# Side-chain swaps in a nanobody against bacterial L-rhamnose mutarotase

Target, L-rhamnose mutarotase: MKRKASIMFVHQDKYEEYKQRHDDIWPEMAEALKAHGAHHYSIFLDEETGRLFAYLEIEDEEKWRKMADTEVCQRWWKSMAPLMKTNSDFSPVAIDLKEVFYLD

Starting nanobody, numbered sequentially like the target: QVQLQESGGGLVEAGGSLRLSCLGSGLEFLSGTMGWFRQAPGKEREFVASIGGDGRSTNYADSVKGRFTISRDNAKNTVYLQMSSLKPEDTAVYYCAGGRGGRGVVWGQGTQVTVSS

Co-folded model of the target and the binder:
Amino acid sequence: MKRKASIMFVHQDKYEEYKQRHDDIWPEMAEALKAHGAHHYSIFLDEETGRLFAYLEIEDEEKWRKMADTEVCQRWWKSMAPLMKTNSDFSPVAIDLKEVFYLD
Amino acid sequence: QVQLQESGGGLVEAGGSLRLSCLGSGLEFLSGTMGWFRQAPGKEREFVASIGGDGRSTNYADSVKGRFTISRDNAKNTVYLQMSSLKPEDTAVYYCAGGRGGRGVVWGQGTQVTVSS
Repeated sequence: MKRKASIMFVHQDKYEEYKQRHDDIWPEMAEALKAHGAHHYSIFLDEETGRLFAYLEIEDEEKWRKMADTEVCQRWWKSMAPLMKTNSDFSPVAIDLKEVFYLD
Repeated sequence: QVQLQESGGGLVEAGGSLRLSCLGSGLEFLSGTMGWFRQAPGKEREFVASIGGDGRSTNYADSVKGRFTISRDNAKNTVYLQMSSLKPEDTAVYYCAGGRGGRGVVWGQGTQVTVSS
């Protein structure tokens, strides 16, 4: 499996709602993530800056890339867009991070 | 502790109807989106239908659109799946599911639906 990490950005006044929306994740969103090979998905918030640090492990890059084209993912992005910085297609603005250390 | 229990499955002839129920226990059941999934033998579990917490937002898999209706009664902590025009291809174990306050998805134990030709 490949390890992936990124930074996203939640608005300063939306921290609690961002957490609550993930606590109540849609069952179909959770199943779609699993079906597209996602594992060990964690999101951490830096409350001083509103930066969200996402980490996950993926089975296959091609399979994972198709997640964005799913109807459920596009509905999820639109529902979350008021809480966070997004591109014009409602996808989260994200900075991909380079892995610089791994200890098994 | 949140628990989900499905009921209403059984044996039915093709073209027939069944109504599945999913009874939730626990205070968190009614706060979010609930869904129905199904799994046929030797196949992966697939999405069937979902309904938002207010009962207004519904989504359906293409294979069941026009034949299945999801609904909920929050006063009874219950989600329903009305199935009509059933086909042998609808034969599966049906599961309901919902979010669990940041601890993933809660699944019921399932109810068998068998559609004879």

The structures and binding effects described here, however plausible, are computed predictions and were never measured.

## CDR1 and CDR3 beside the target's 23–27 stretch

The first step was G35->W in the binder's CDR1, where glycine grazed target P27. The resulting nanobody was predicted to bind more loosely than the starting design, the current lead. It could not be placed reliably on the target, perhaps because an indole needed more room than glycine left.

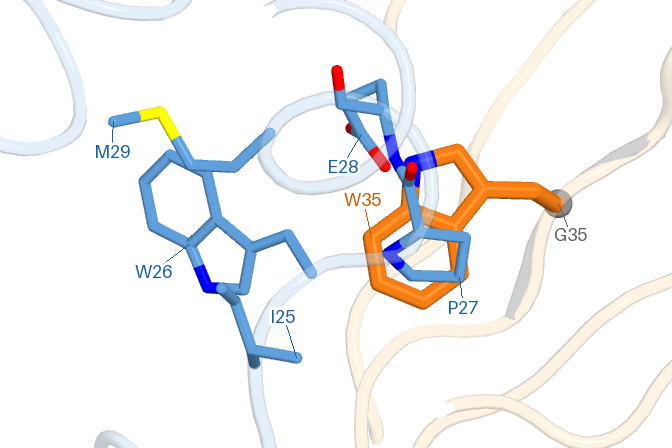
G35->W laid onto the earlier pose, with the old residue gray, the new one orange and target I25 to M29 blue. Throughout, dashed lines are the polar contacts of just the one model drawn; the text follows the consensus of the predictions, so the two can differ.

G101->D altered a CDR3 glycine that shared a backbone-to-backbone hydrogen bond with target D23. The computed verdict for binding was little change, and the lead stayed. The aspartate sat close to the like-charged D23, and the contacts did not explain why this cost so little.

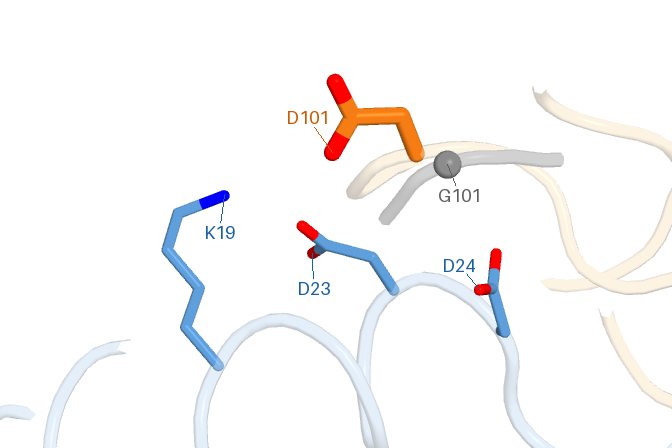
G101->D with target K19, D23 and D24.

Next came G98->F, at a CDR3 residue just brushing target P27. Against the target, this form was predicted to perform far worse than the current lead. No dependable binding mode emerged, suggesting that a large ring did not fit there.

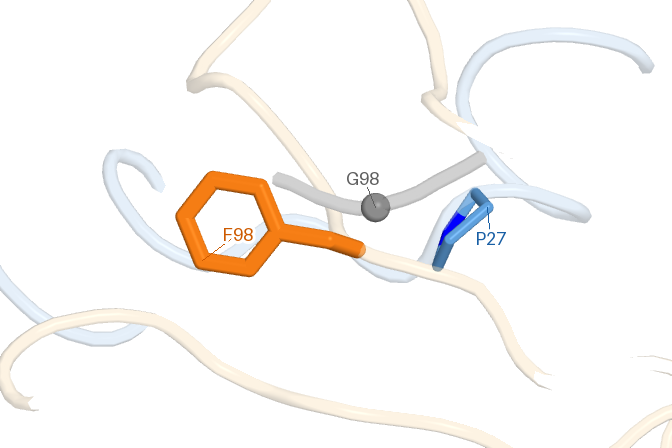
G98->F with target P27.

T33->L replaced a CDR1 threonine resting against target W26, and gave a much looser predicted binder. Its position on the target was uncertain. Leucine can pair well with tryptophan, but this site may have needed a different shape or a polar group.

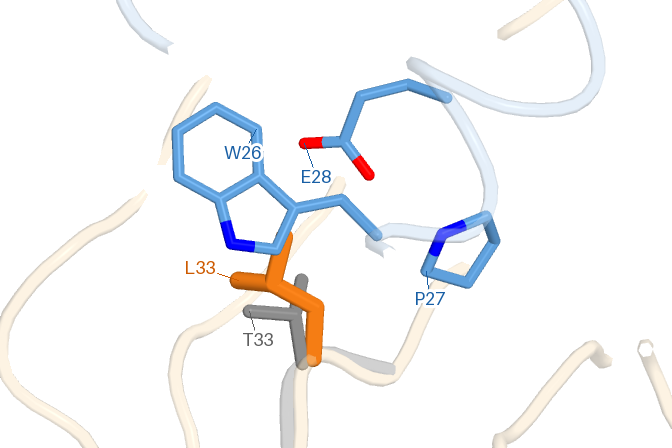
T33->L laid onto the earlier pose, with target W26, P27 and E28.

## CDR2 and CDR1 facing target W26, E28 and R75

Binder N59, in CDR2, lay against target R75. With N59->L introduced, the predicted verdict was severe impairment, and no trustworthy complex formed in the model. Leucine is close to asparagine in size, so the missing polar amide was a likely cause.

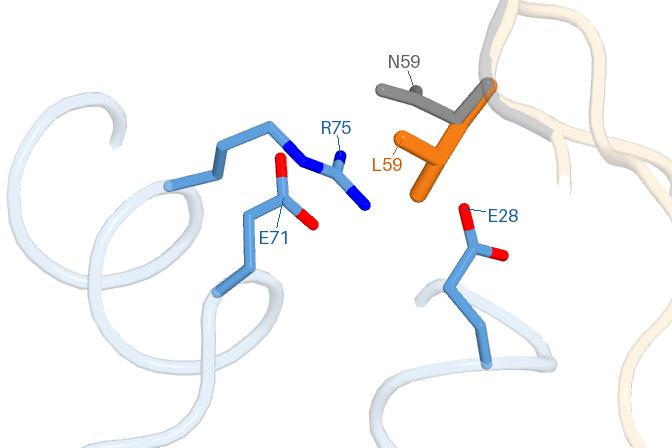
N59->L laid onto the earlier pose, with target E28, E71 and R75.

N59->S put a small hydroxyl side chain at the same R75 contact. This form was expected to bind worse than the current lead, and its placement was again unclear. Polarity alone seemed insufficient, and asparagine's reach may also have mattered.

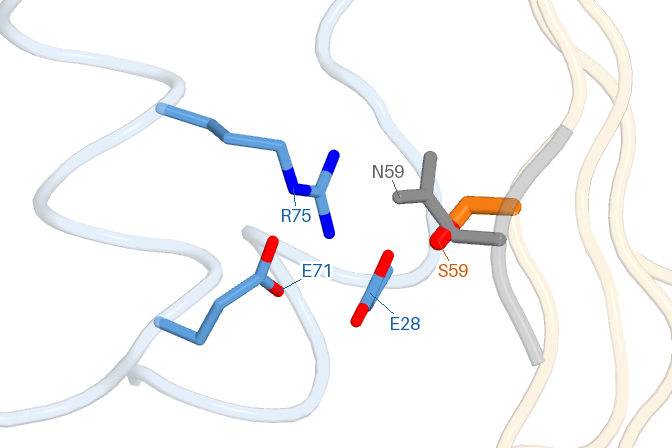
N59->S with target E28, E71 and R75.

The next step evaluated T33->R, at the binder threonine touching target W26. The result was a looser predicted binder with no settled orientation. Although target D24 and E28 offered negative charge nearby, arginine may have been too long and flexible to use it.

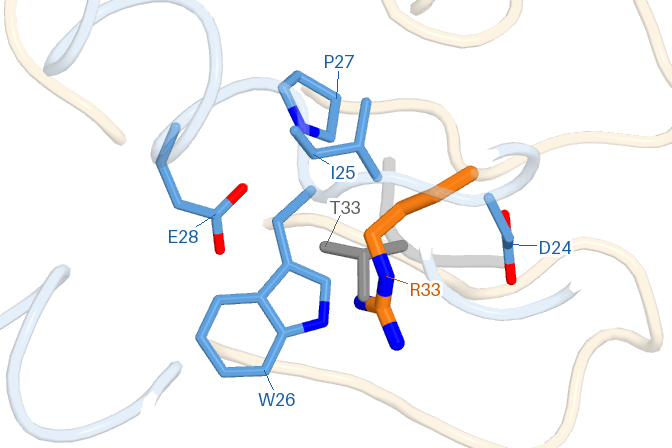
T33->R with target D24 to E28.

T33->I kept threonine's branched shape beside target W26 but gave up its hydroxyl. The modelled verdict was impaired binding, without a reliable complex to inspect. Together with leucine, it suggested that aliphatic bulk did not suit this partly polar spot.

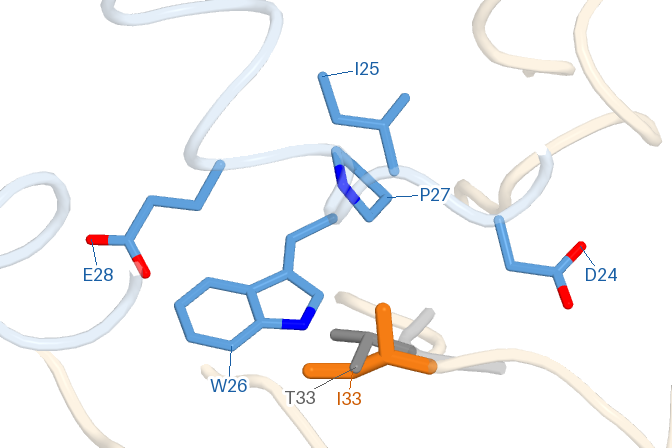
T33->I with target D24 to E28.

S50->K changed a CDR2 serine in faint contact with target E28. The lysine form was predicted to perform far worse than the current lead and could not be positioned with confidence. An opposite charge was probably of no use without space for the long chain carrying it.

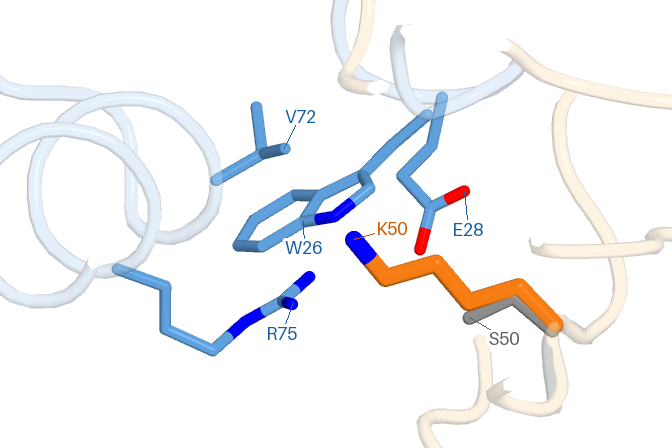
S50->K laid onto the earlier pose, with target W26, E28, V72 and R75.

## The loops along target D23 to E28

G101->P was evaluated at the binder glycine whose backbone bonded to target D23. It yielded a looser predicted binder whose arrangement on the target was unresolved. Proline restricts the backbone and lacks an amide hydrogen, either of which could have disturbed this loop.

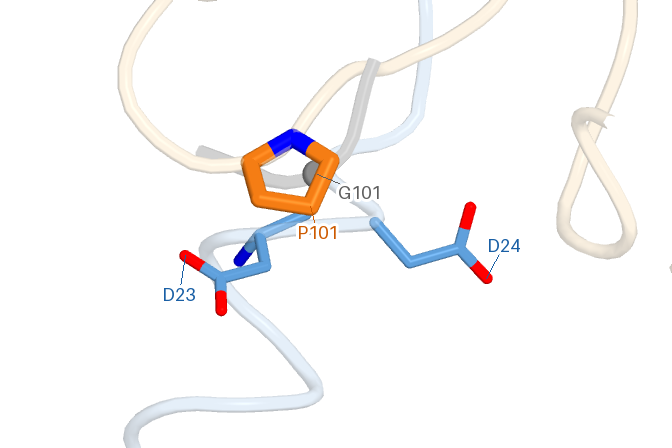
G101->P with target D23 and D24.

Binder S31, in CDR1, only skimmed target D24. When S31->H was introduced, predicted binding was essentially unchanged, and the swap was not kept. Histidine touched D24 just as lightly, so this position seemed peripheral.

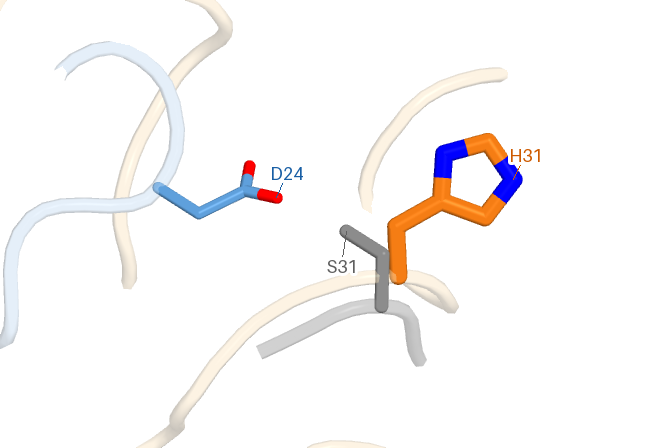
S31->H with target D24.

T33->H placed an imidazole where threonine had leaned on target W26. This form was predicted to bind better and became the current lead. Histidine preserved the W26 packing and added hydrogen bonds to target W26 and E28. A compact, flat, polar ring apparently offered a combination that leucine, isoleucine and arginine could not.

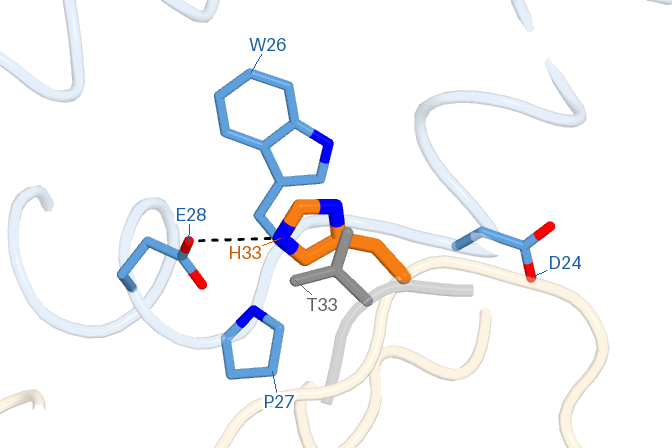
T33->H with target D24, W26, P27 and E28.

In this new lead, binder S50 was hydrogen-bonded to target E28. Evaluating S50->N gave a far looser predicted binder with no dependable placement. Asparagine can also donate hydrogen bonds, so this result and the lysine one pointed to a space suited to serine's short hydroxyl.

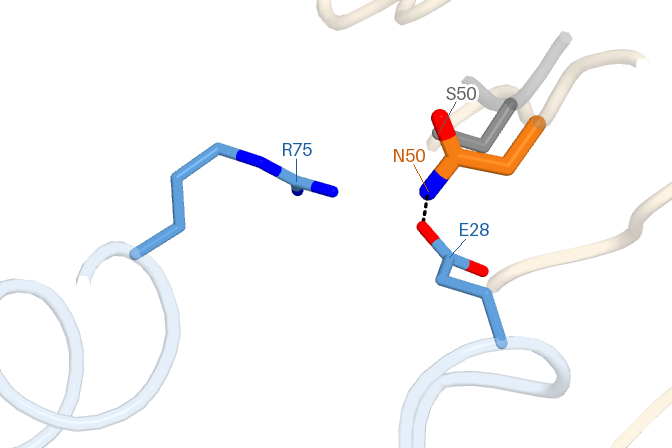
S50->N with target E28 and R75.

## CDR3 and its neighbors around target P27

V105->I lengthened a CDR3 side chain that sat against target P27. The computed verdict for binding was improvement, and the swap joined H33 in the current lead. Isoleucine retained P27 and reached target A30, plausibly covering more nonpolar surface on that helix. Meanwhile, binder H33 lost its hydrogen bond to E28 and bonded to target D24, including through backbone.

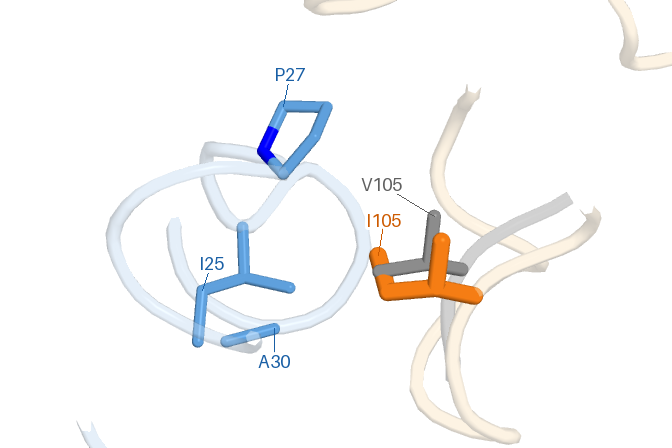
V105->I with target I25, P27 and A30.

G98->T revisited the binder glycine at the edge of target P27. This form's predicted binding was on a par with the current lead, which was retained. Threonine still made only glancing contact, and binder G102 lost its backbone bond to target D23. The site seemed to tolerate a modest side chain, unlike phenylalanine, without profiting from it.

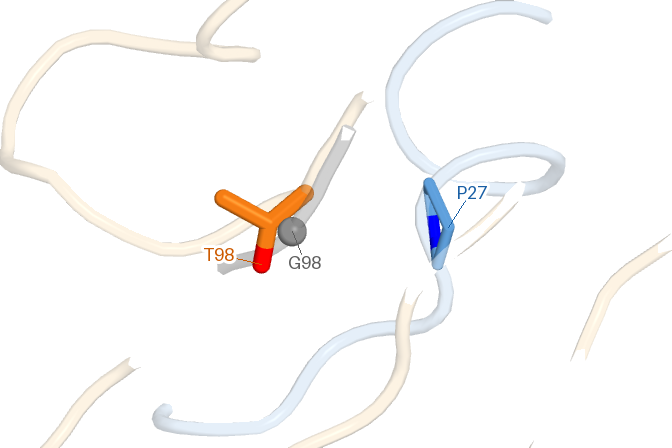
G98->T with target P27.

The following step evaluated I105->W, enlarging the binder residue that covered target P27 and A30. The outcome was a far looser predicted binder. Tryptophan kept both contacts and added target I25, while binder H33 and S50 met P27 and N59 bonded to E28. However, H33 lost its hydrogen bond to W26, F37 left E28, and N59 left R75. The large ring probably shifted the whole nanobody, sacrificing a better overall fit for local contact.

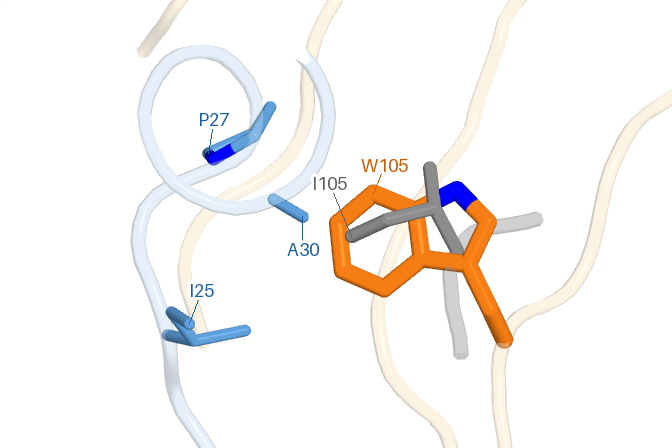
I105->W with target I25, P27 and A30.

Binder G99, in CDR3, had no consistent contact with the target. Introducing G99->A brought a large predicted improvement in binding, and this became the current lead. The new methyl group nestled against target P27, and binder I105 gained contact with E31, although G102 lost its backbone bond to D23. Alanine likely filled a small gap and may also have steadied the glycine-rich loop.

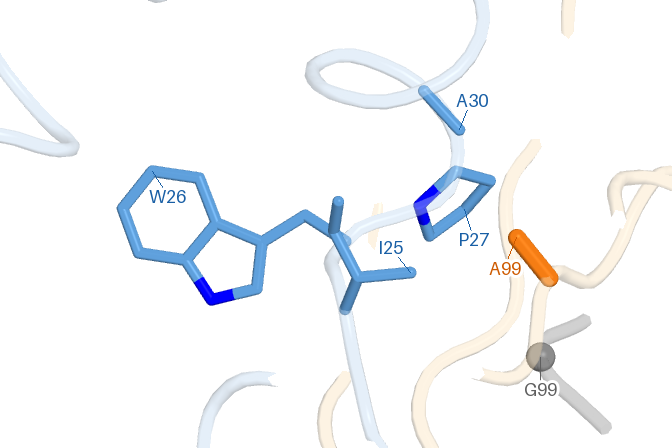
G99->A with target I25, W26, P27 and A30.

G101->L returned to the binder's backbone link with target D23. The leucine form was predicted to perform far worse than the current lead. Side-chain packing against D23 replaced that hydrogen bond, while H33 gained a bond to the backbone of target D24. A greasy group beside an acidic residue was probably a poor trade, whereas the polar aspartate had been tolerated in the starting design.

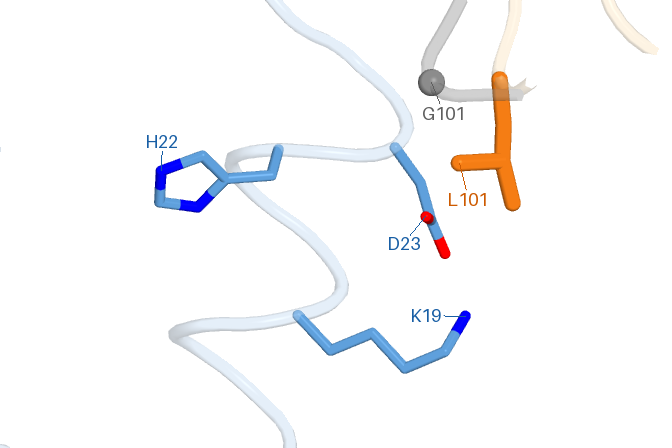
G101->L with target K19, H22 and D23.

M34->I changed a CDR1 methionine with only marginal contact to target P27. The resulting nanobody was predicted to bind about as tightly as the current lead, so methionine stayed. Isoleucine was equally marginal, suggesting that this side chain contributed little directly.

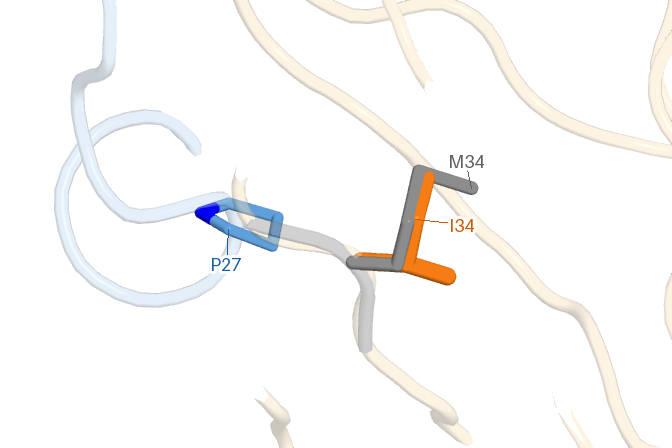
M34->I with target P27.

## The interface as a whole

The best design carried T33->H/G99->A/V105->I. It was predicted to bind far better than the starting nanobody, with a confidently modelled interface.

Final nanobody: QVQLQESGGGLVEAGGSLRLSCLGSGLEFLSGHMGWFRQAPGKEREFVASIGGDGRSTNYADSVKGRFTISRDNAKNTVYLQMSSLKPEDTAVYYCAGARGGRGIVWGQGTQVTVSS

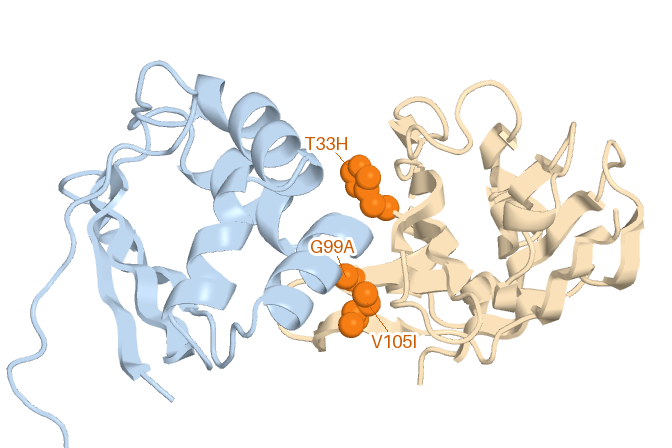
The whole final complex, with the target pale blue, the binder pale orange and the side chains that differ from the start as orange spheres.

The predictions favored closely fitted nonpolar cover for the target helix running from P27 to K34. Binder position 99 did well with alanine's methyl against P27, and position 105 with a medium aliphatic side chain, isoleucine, which ended up against A30, E31 and K34. The framework aromatics, never varied, completed this face: F37 lay against P27, E28 and E31, F47 against E28, and W107 against E31.

Around that patch, the models preferred polar groups of particular sizes. Histidine at binder position 33 hydrogen-bonded to target D24 and fitted against D24 and W26. Serine at 50 bonded to E28, asparagine at 59 bonded to and lay along R75, and glycine at 101 held D23 through the backbone.

The predictions argued against large aromatics at binder positions 35, 98 and 105, aliphatic side chains or arginine at 33, anything longer than serine among the swaps tried at 50, leucine or serine at 59, and proline or leucine at 101. They favored small additions that filled gaps while leaving the surrounding fit largely intact.